How does a small helical protein hold on to a surface where greasy side chains lie among charged ones? It has to cover the nonpolar groups without burying charges that have no partner. That is the problem posed by a mostly helical site on adenine phosphoribosyltransferase from Hyphomicrobiales, where aromatic rings and leucines sit beside acids and lysines.

The target sequence is: MNFLKKKIRAIKDYPKPGIIYQDITPLLRDQYAFSLAIDLCCEKVDVDVDLIAAIDARGFILGSGIAYKTEKGIIPIRKMNKLPYDVIAEKYSLEYGDDQIELHTDSIERGQKIVLVDDVLATGGTTEAAIKLIDRLGGQISAIIFLLELRDLNGRDKLAKHADNIHSLIEL

The starting minibinder, 66 residues long, is: QNHFKVVAAFVARNIKRAPYYTKKQLEELKDGLDEDIEEDIDDYTDDQLAVLRGQAATLQKLIDAA

Backbone model:
């Protein structure tokens, strides 16, 4: 979608030198573009999907819109120490170290169908950890949806080992 | 293919809900549709473009009446 792609702002050297941060806020602010992006994502959510799982924090924006439009519940997957109560956790590697995401132990009943949502697919490490959390609770991934995919970082190849239905609205 | 069906349905809902929008909001919706058509014109068939351009004309009539 060239139309949606034009709404993404590239910010050089953020948060550090040599990084290009993909700022989605011009798309989010646009009445037409944001609503259309949600409708395009909802096309990938089968009627028998039980829950939308959204990754901390920008995945909550897209995931909440999808969950509302499809009339599904939403479960947050959050960074370490953000969820009180009983959690399971998965570590993943970053360029500069490791991080951890968590999911409530009661988020998913075995056999439930899950759509997993985040804003940007980069290396796929965070998403792979999220897939593992969902699998550990007995969830079945129906689809994984991103607004933006950074093709050069090959995150899709990493995720394809775990899931078949990986969708991105925009590819850079 | 799937892009046309989603876009056409989305715009149809906006047209149906037009009484709830200000003139400025209707202008923003039409501007968005016009830009969508322009940027992705090669993704649509001639018949699909006719539908979307008809919807843009309907939005313009609503703007003119608002």
């Amino acid at each position: 979608m060239n139309f949606l792609k034009k709404k993404i702002r590239a910010i050089k050297d953020y948060p550090k030198p040599g990084i290009i941060y993909q700022d989605i806020t011009p798309l989010l602010r646009d009445q037409y573009a944001f609503s259309l992006a949600i409708d395009l994502c909802c096309e990938k959510v089968d009627v028998d999907v039980d829950l939308i799982a959204a990754i901390d924090a920008r995945g909550f924006i897209l995931g909440s819109g999808i969950a509302y439009k499809t009339e599904k519940g939403i479960i947050p997957i959050r960074k370490m120490n953000k969820l009180p109560y009983d959690v399971i956790a998965e570590k993943y590697s970053l360029e500069y170290g490791d991080d951890q995401i968590e999911l409530h132990t009661d988020s998913i009943e075995r056999g439930q169908k899950i759509v997993l949502v985040d804003d940007v697919l980069a290396t796929g490490g965070t998403t792979e950890a999220a897939i593992k959390l969902i699998d550990r609770l007995g969830g079945q991934i129906s689809a994984i949806i991103f607004l933006l995919e950074l093709r050069d970082l090959n995150g899709r190849d990493k995720l394809a080992k775990h899931a078949d239905n990986i969708h991105s609205l925009i590819e850079l | 293919q799937n892009h046309f069906k989603v876009v056409a349905a989305f715009v149809a809902r906006n047209i149906k809900r037009a009484p709830y929008y200000t003139k400025k909001q209707l202008e923003e919706l039409k501007d968005g549709l016009d830009e969508d058509i322009e940027e992705d014109i090669d993704d649509y068939t001639d018949d699909q473009l006719a539908v979307l351009r008809g919807q843009a004309a309907t939005l313009q009539k609503l703007i003119d009446a608002a």

Every structure and effect here is predicted, and none comes from a binding experiment. Each design is compared with the parent sequence, the best one found up to that point.

## V6→H and R13→E

What happens when the binder's first helix takes both V6→H and R13→E?

Result: The design underperforms in silico, and no reliable binding pose emerges. In the parent sequence, V6 rests against target D39, L40 and E43, while R13 forms a salt bridge with target D39. Reversing that charge probably sets acid against acid, although the two changes cannot be judged separately.

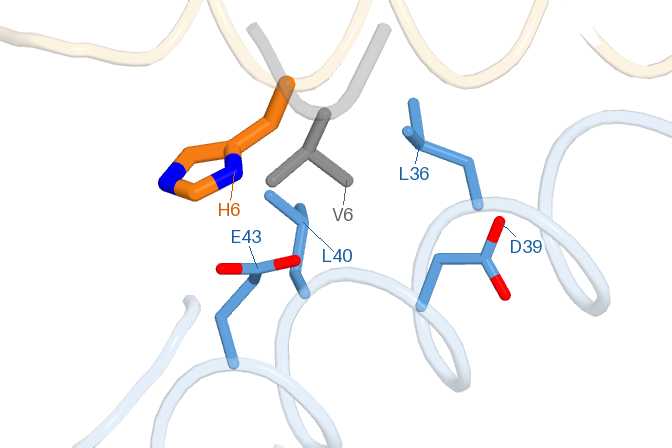
V6→H beside target L36, D39, L40 and E43, with the old side chain in gray, the new one in orange and target residues in blue. The close-ups each come from a single predicted structure, whose polar contacts are dashed; only those that persist from model to model count as bonds in the text.

## D36→Y

How does D36→Y fare in the binder's second helix?

Result: The predicted effect is negative. The aspartate touches target F3 and hydrogen-bonds to target Y32, whereas the bulkier tyrosine lies against target M1. Binder E35 also loses its salt bridge to target K7, so the cost may extend beyond the changed residue.

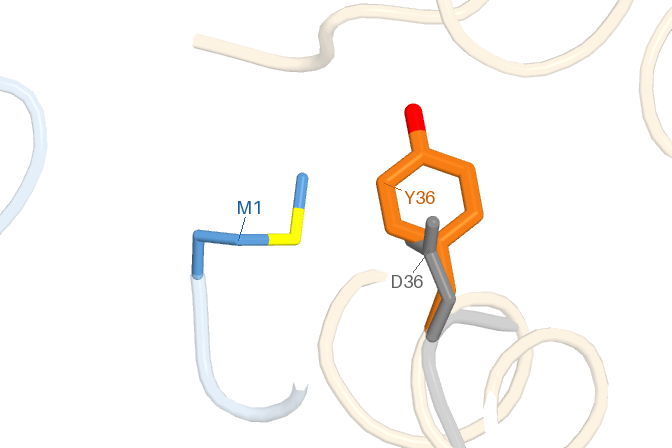
D36→Y near target M1, with the old binder overlaid on the new pose.

## E28→P and L33→H

What comes of pairing E28→P with L33→H in the second helix?

Result: This pair underperforms in silico. Position 28 only grazes target Q31 either way. Histidine keeps the leucine's contact with target Y32 and adds a hydrogen bond, but binder D36 loses its own bond to that ring. Proline may also strain the helix, since it lacks a backbone NH.

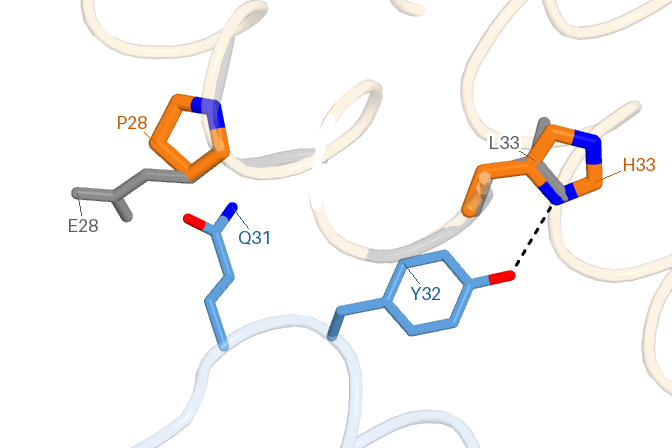
L33→H and E28→P with target Q31 and Y32.

## G32→P and D40→N

How does the second helix respond to G32→P with D40→N?

Result: Together they have a negative predicted effect. The pose shifts and proline meets target F3, but asparagine does not keep the aspartate's hold on the target's first residues. Binder L29 and L33 also lose contacts. Either change could be responsible.

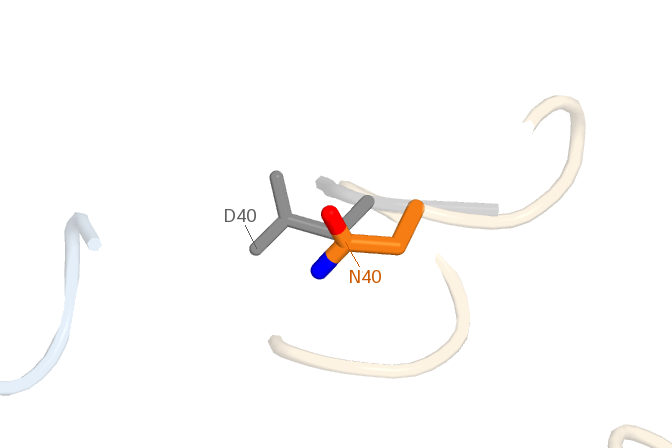
D40→N, with the old binder overlaid on the new pose and no target residue near enough to draw.

## E35→W

What does a large aromatic, E35→W, do in the second helix?

Result: It underperforms in silico. The glutamate lies against target F3 and pairs with target K7, while the tryptophan design cannot be placed with confidence. An acid plausibly suits this lysine-bearing edge better.

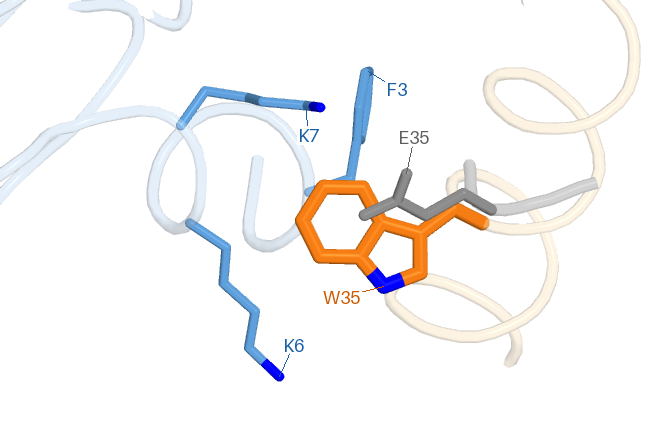
E35→W beside target F3, K6 and K7.

## D40→N

What does D40→N do on its own?

Result: The predicted effect is strongly negative, with no dependable pose. Binder D40 hydrogen-bonds to the backbone of target N2 and F3, at the start of a helix. Exposed NH groups in such places favor a negative charge, which may explain why a neutral amide of similar shape substitutes poorly in this pose.

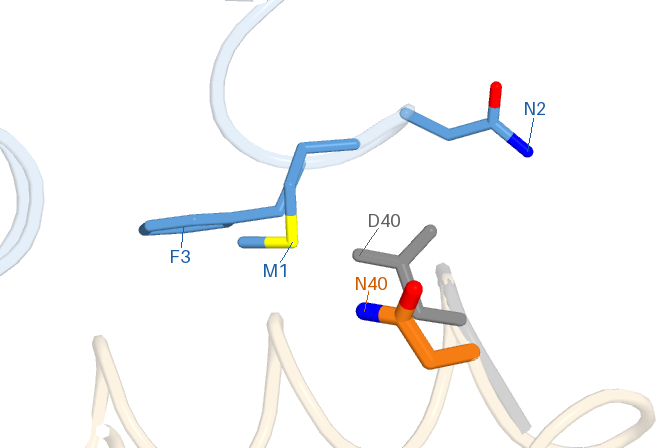
D40→N overlaid on the parent's pose, with target M1, N2 and F3.

## F10→V

Does shrinking a first-helix side chain with F10→V matter?

Result: The predicted effect is about neutral, and the parent sequence stays. Phenylalanine covers target Y32, S35 and L36, whereas valine touches target D39. The ring appears dispensable at this stage.

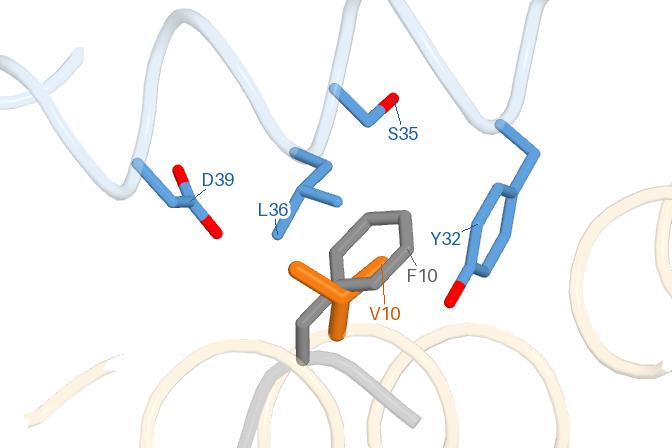
F10→V among target Y32, S35, L36 and D39.

## E39→L

What if E39→L removes a charge from the second helix?

Result: The design performs about the same in silico and is not kept. Leucine gives up a salt bridge with target K6 but preserves the packing against target N2, F3 and K6, along with a backbone hydrogen bond. That salt bridge seems to add little.

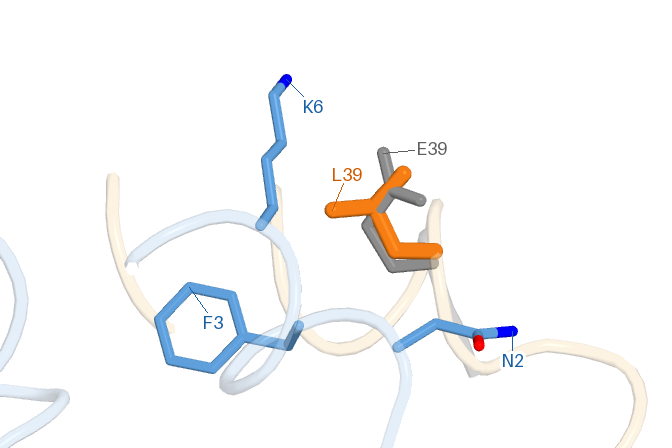
E39→L with target N2, F3 and K6.

## Q25→V

How does Q25→V fare early in the second helix?

Result: It underperforms by a wide margin in silico, leaving the pose uncertain. The glutamine only brushes target Q31, so its contacts do not explain a loss this large.

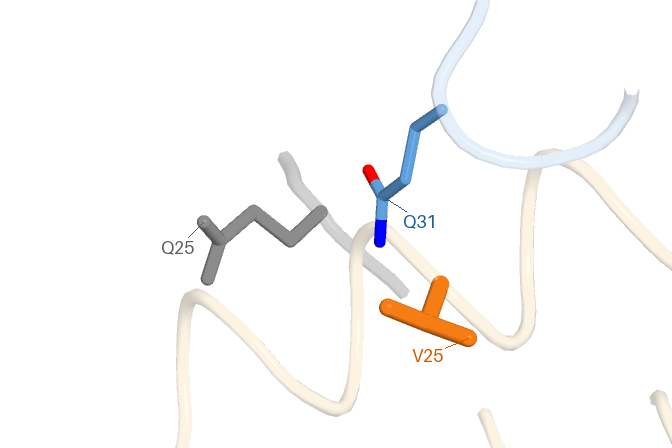
Q25→V overlaid on the parent's pose, near target Q31.

## F10→N and D40→M

What follows from F10→N and D40→M, one in each contacting helix?

Result: The combined predicted effect is negative. Asparagine trades aromatic packing for hydrogen bonds to target S35 and D39. Methionine hardly reaches target N2 and cannot reproduce the aspartate's bonds to the backbone. That loss fits the earlier D40→N result, though neither change is isolated here.

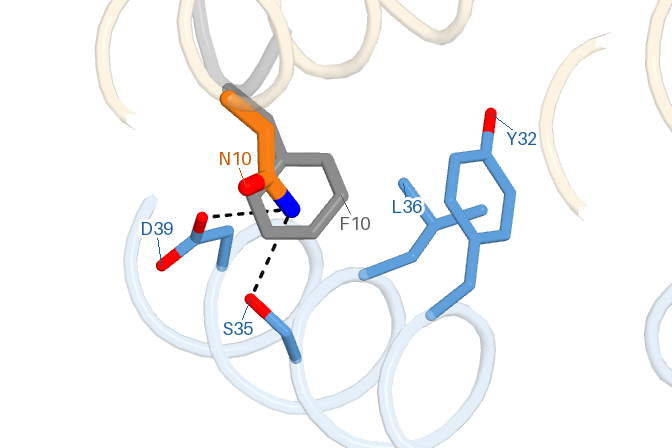
F10→N among target Y32, S35, L36 and D39.

## G32→I

What happens when G32→I adds a side chain midway along the second helix?

Result: The design outperforms in silico and becomes the parent sequence. Glycine scarcely reaches target F3 and Y32, while isoleucine nestles against both rings, probably burying more nonpolar surface.

The pose shifts too. Binder N14 and Y21 now meet target Y32, and binder Q25 hydrogen-bonds to target Q31. Some contacts disappear, including that of binder V7 with target L36, so the gain may reflect the whole rearrangement.

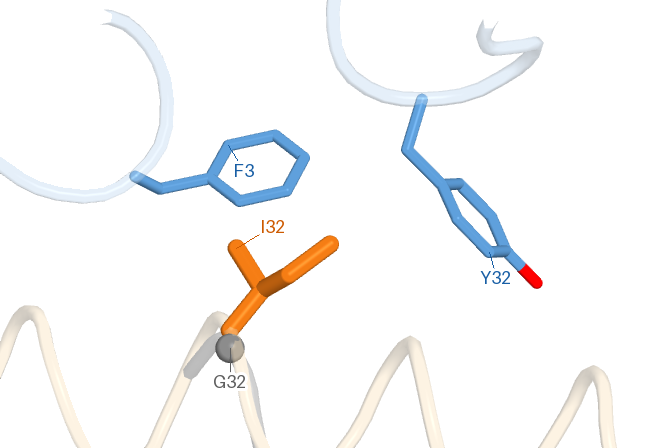
G32→I with target F3 and Y32, the old binder overlaid on the new pose.

## F10→Q

How does this parent sequence take F10→Q in the first helix?

Result: The predicted effect is sharply negative, and no convincing pose remains. Phenylalanine now sits against target Y32 and L36, which a polar amide presumably covers poorly. The valine tolerated in the earlier pose is small but still nonpolar.

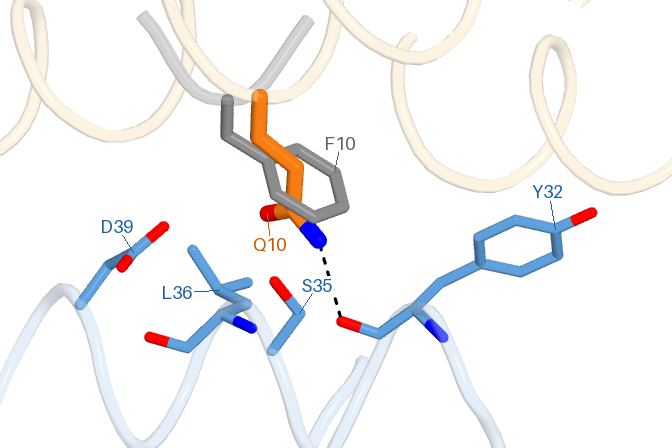
F10→Q beside target Y32, S35, L36 and D39.

## Q25→F

What about a ring in the second helix, through Q25→F?

Result: This design badly underperforms in silico and has no trustworthy pose. In the parent sequence, Q25 hydrogen-bonds to target Q31 and, through its backbone, to target Y32. Losing the polar side chain may matter, but valine also fares poorly here before those bonds form, so they are unlikely to be the whole explanation.

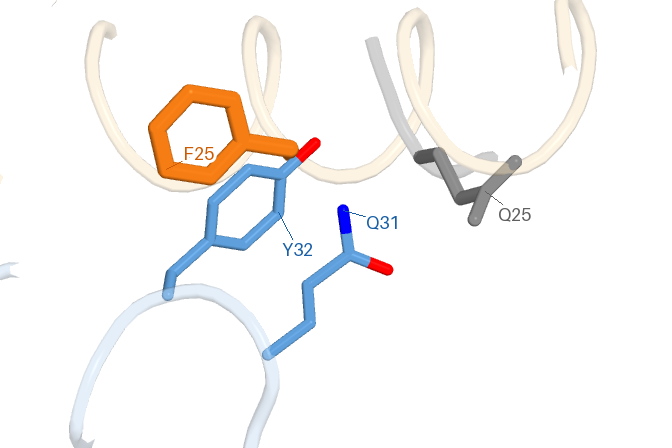
Q25→F overlaid on the parent's pose, with target Q31 and Y32.

## R13→L and L29→S

What do R13→L in the first helix and L29→S in the second do together?

Result: Their predicted effect is strongly negative, and the binder's placement becomes uncertain. Leucine cannot make the arginine's salt bridge with target D39, and serine offers target Y32 much less nonpolar surface than L29 does. Either loss, or both, could be the cause.

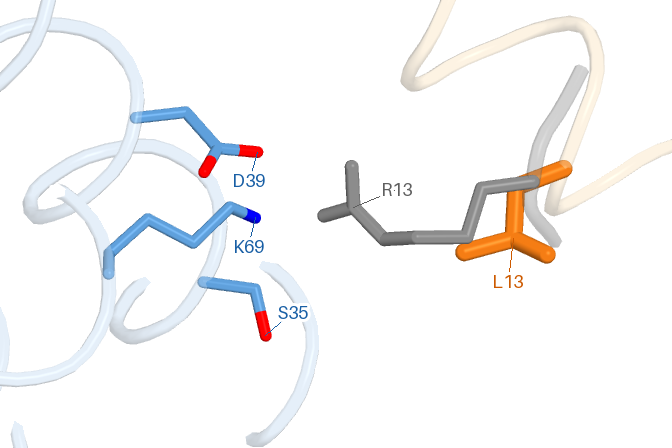
R13→L near target S35, D39 and K69.

## E35→V

How does E35→V play out in the second helix?

Result: Valine underperforms the glutamate in silico. In this pose binder E35 pairs with target K6, while valine finds no lasting contact, and binder D36 also leaves target M1. As with tryptophan here, the missing charge is a likely reason.

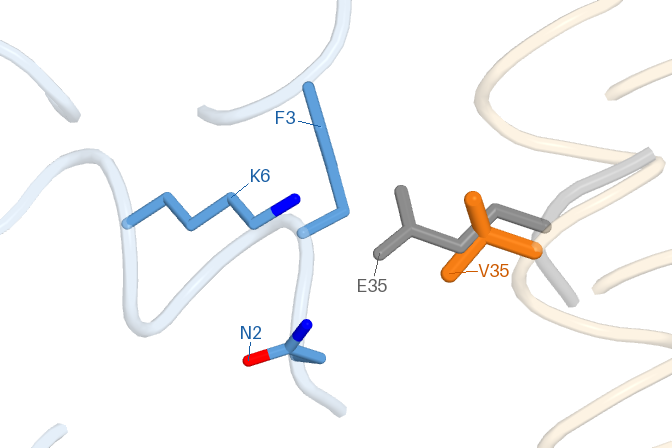
E35→V with target N2, F3 and K6.

## F10→W

What does F10→W bring to the first helix?

Result: The predicted effect is positive, and the change joins the parent sequence. Tryptophan keeps the contacts with target Y32 and L36 and adds a hydrogen bond to target S35. Its indole combines a broad nonpolar face with an NH donor, which seems to suit this mixed patch better than an amide does.

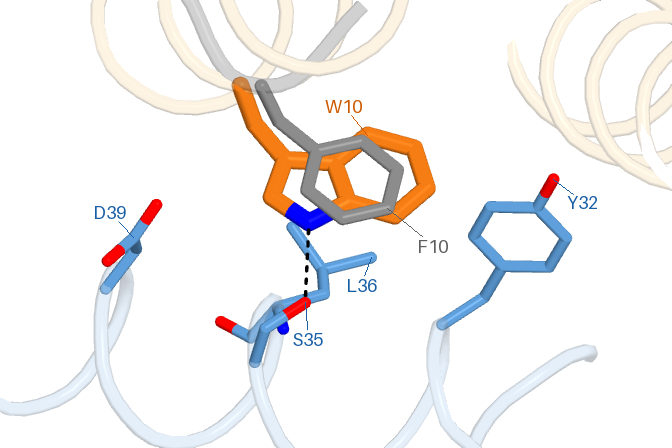
F10→W among target Y32, S35, L36 and D39.

## H3→Y and D40→N

How does H3→Y in the first helix fare alongside D40→N in the second?

Result: The pair outperforms in silico, and both changes are kept. Histidine only skims target M1 and L40, whereas tyrosine settles against both. Position 40 has no stable target contact as either aspartate or asparagine, which may be why a previously costly change is now tolerated. The contacts point toward tyrosine as the source of the gain, but no design tests it alone.

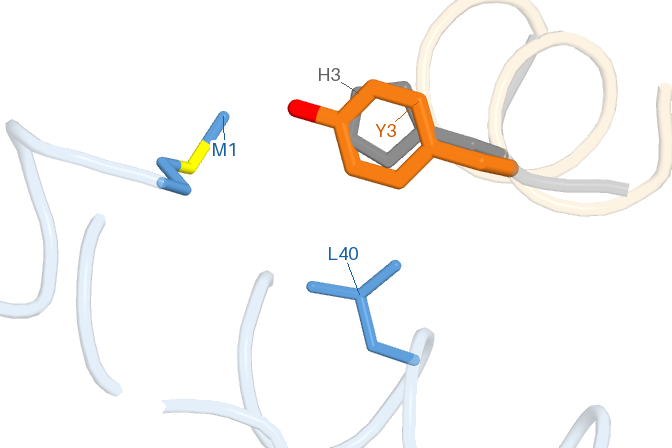
H3→Y with target M1 and L40.

## L29→A

What does trimming a second-helix side chain with L29→A do?

Result: It has a large negative predicted effect. Alanine still touches target Y32, as leucine does, so the contacts alone do not account for the drop. The shorter side chain may cover less of the ring or give the binder's own fold less support.

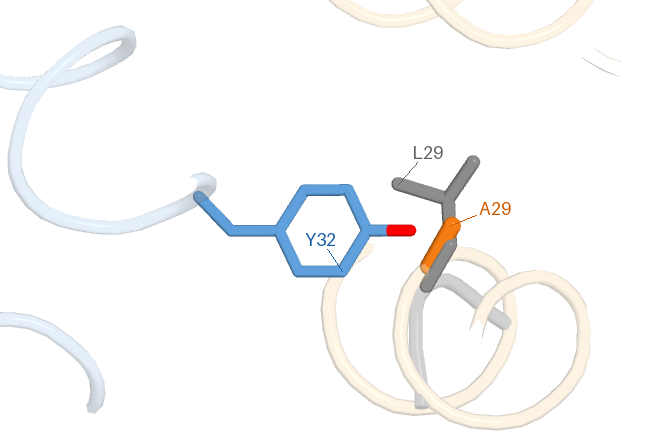
L29→A beside target Y32.

## What this target wants

The best design carries H3→Y, F10→W, G32→I and D40→N. It far outperforms the starting design in silico, and its interface is predicted with confidence.

Its sequence is: QNYFKVVAAWVARNIKRAPYYTKKQLEELKDILDEDIEENIDDYTDDQLAVLRGQAATLQKLIDAA

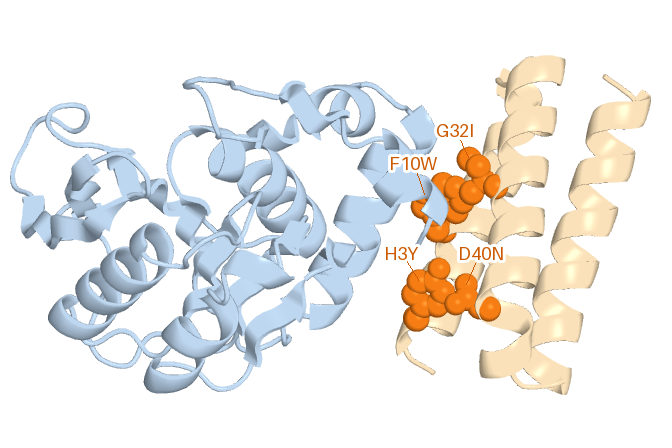
The final complex, with the target in pale blue, the binder in pale orange and side chains that differ from the start as orange spheres.

The predictions favor a binder that surrounds target Y32 with substantial nonpolar side chains. That means leucine at binder position 29, isoleucine at 32 reaching across to target F3, and tryptophan at 10, which also meets target L36 and S35. Nearby, binder Y3 and V6 cover target L40, though neither is tested alone.

Around this center, the predictions favor polar partners: glutamine at 25 for target Q31, an acid at 35 for target K6 and, on the evidence of paired changes only, arginine at 13 for target D39. They disfavor amides at 10, a shortened side chain at 29 and hydrophobic replacements at 25 or 35, and both designs with proline in the second helix underperform. Aspartate at 40 appears to matter while it holds the target's backbone, so a residue's value is worth checking again whenever the pose moves.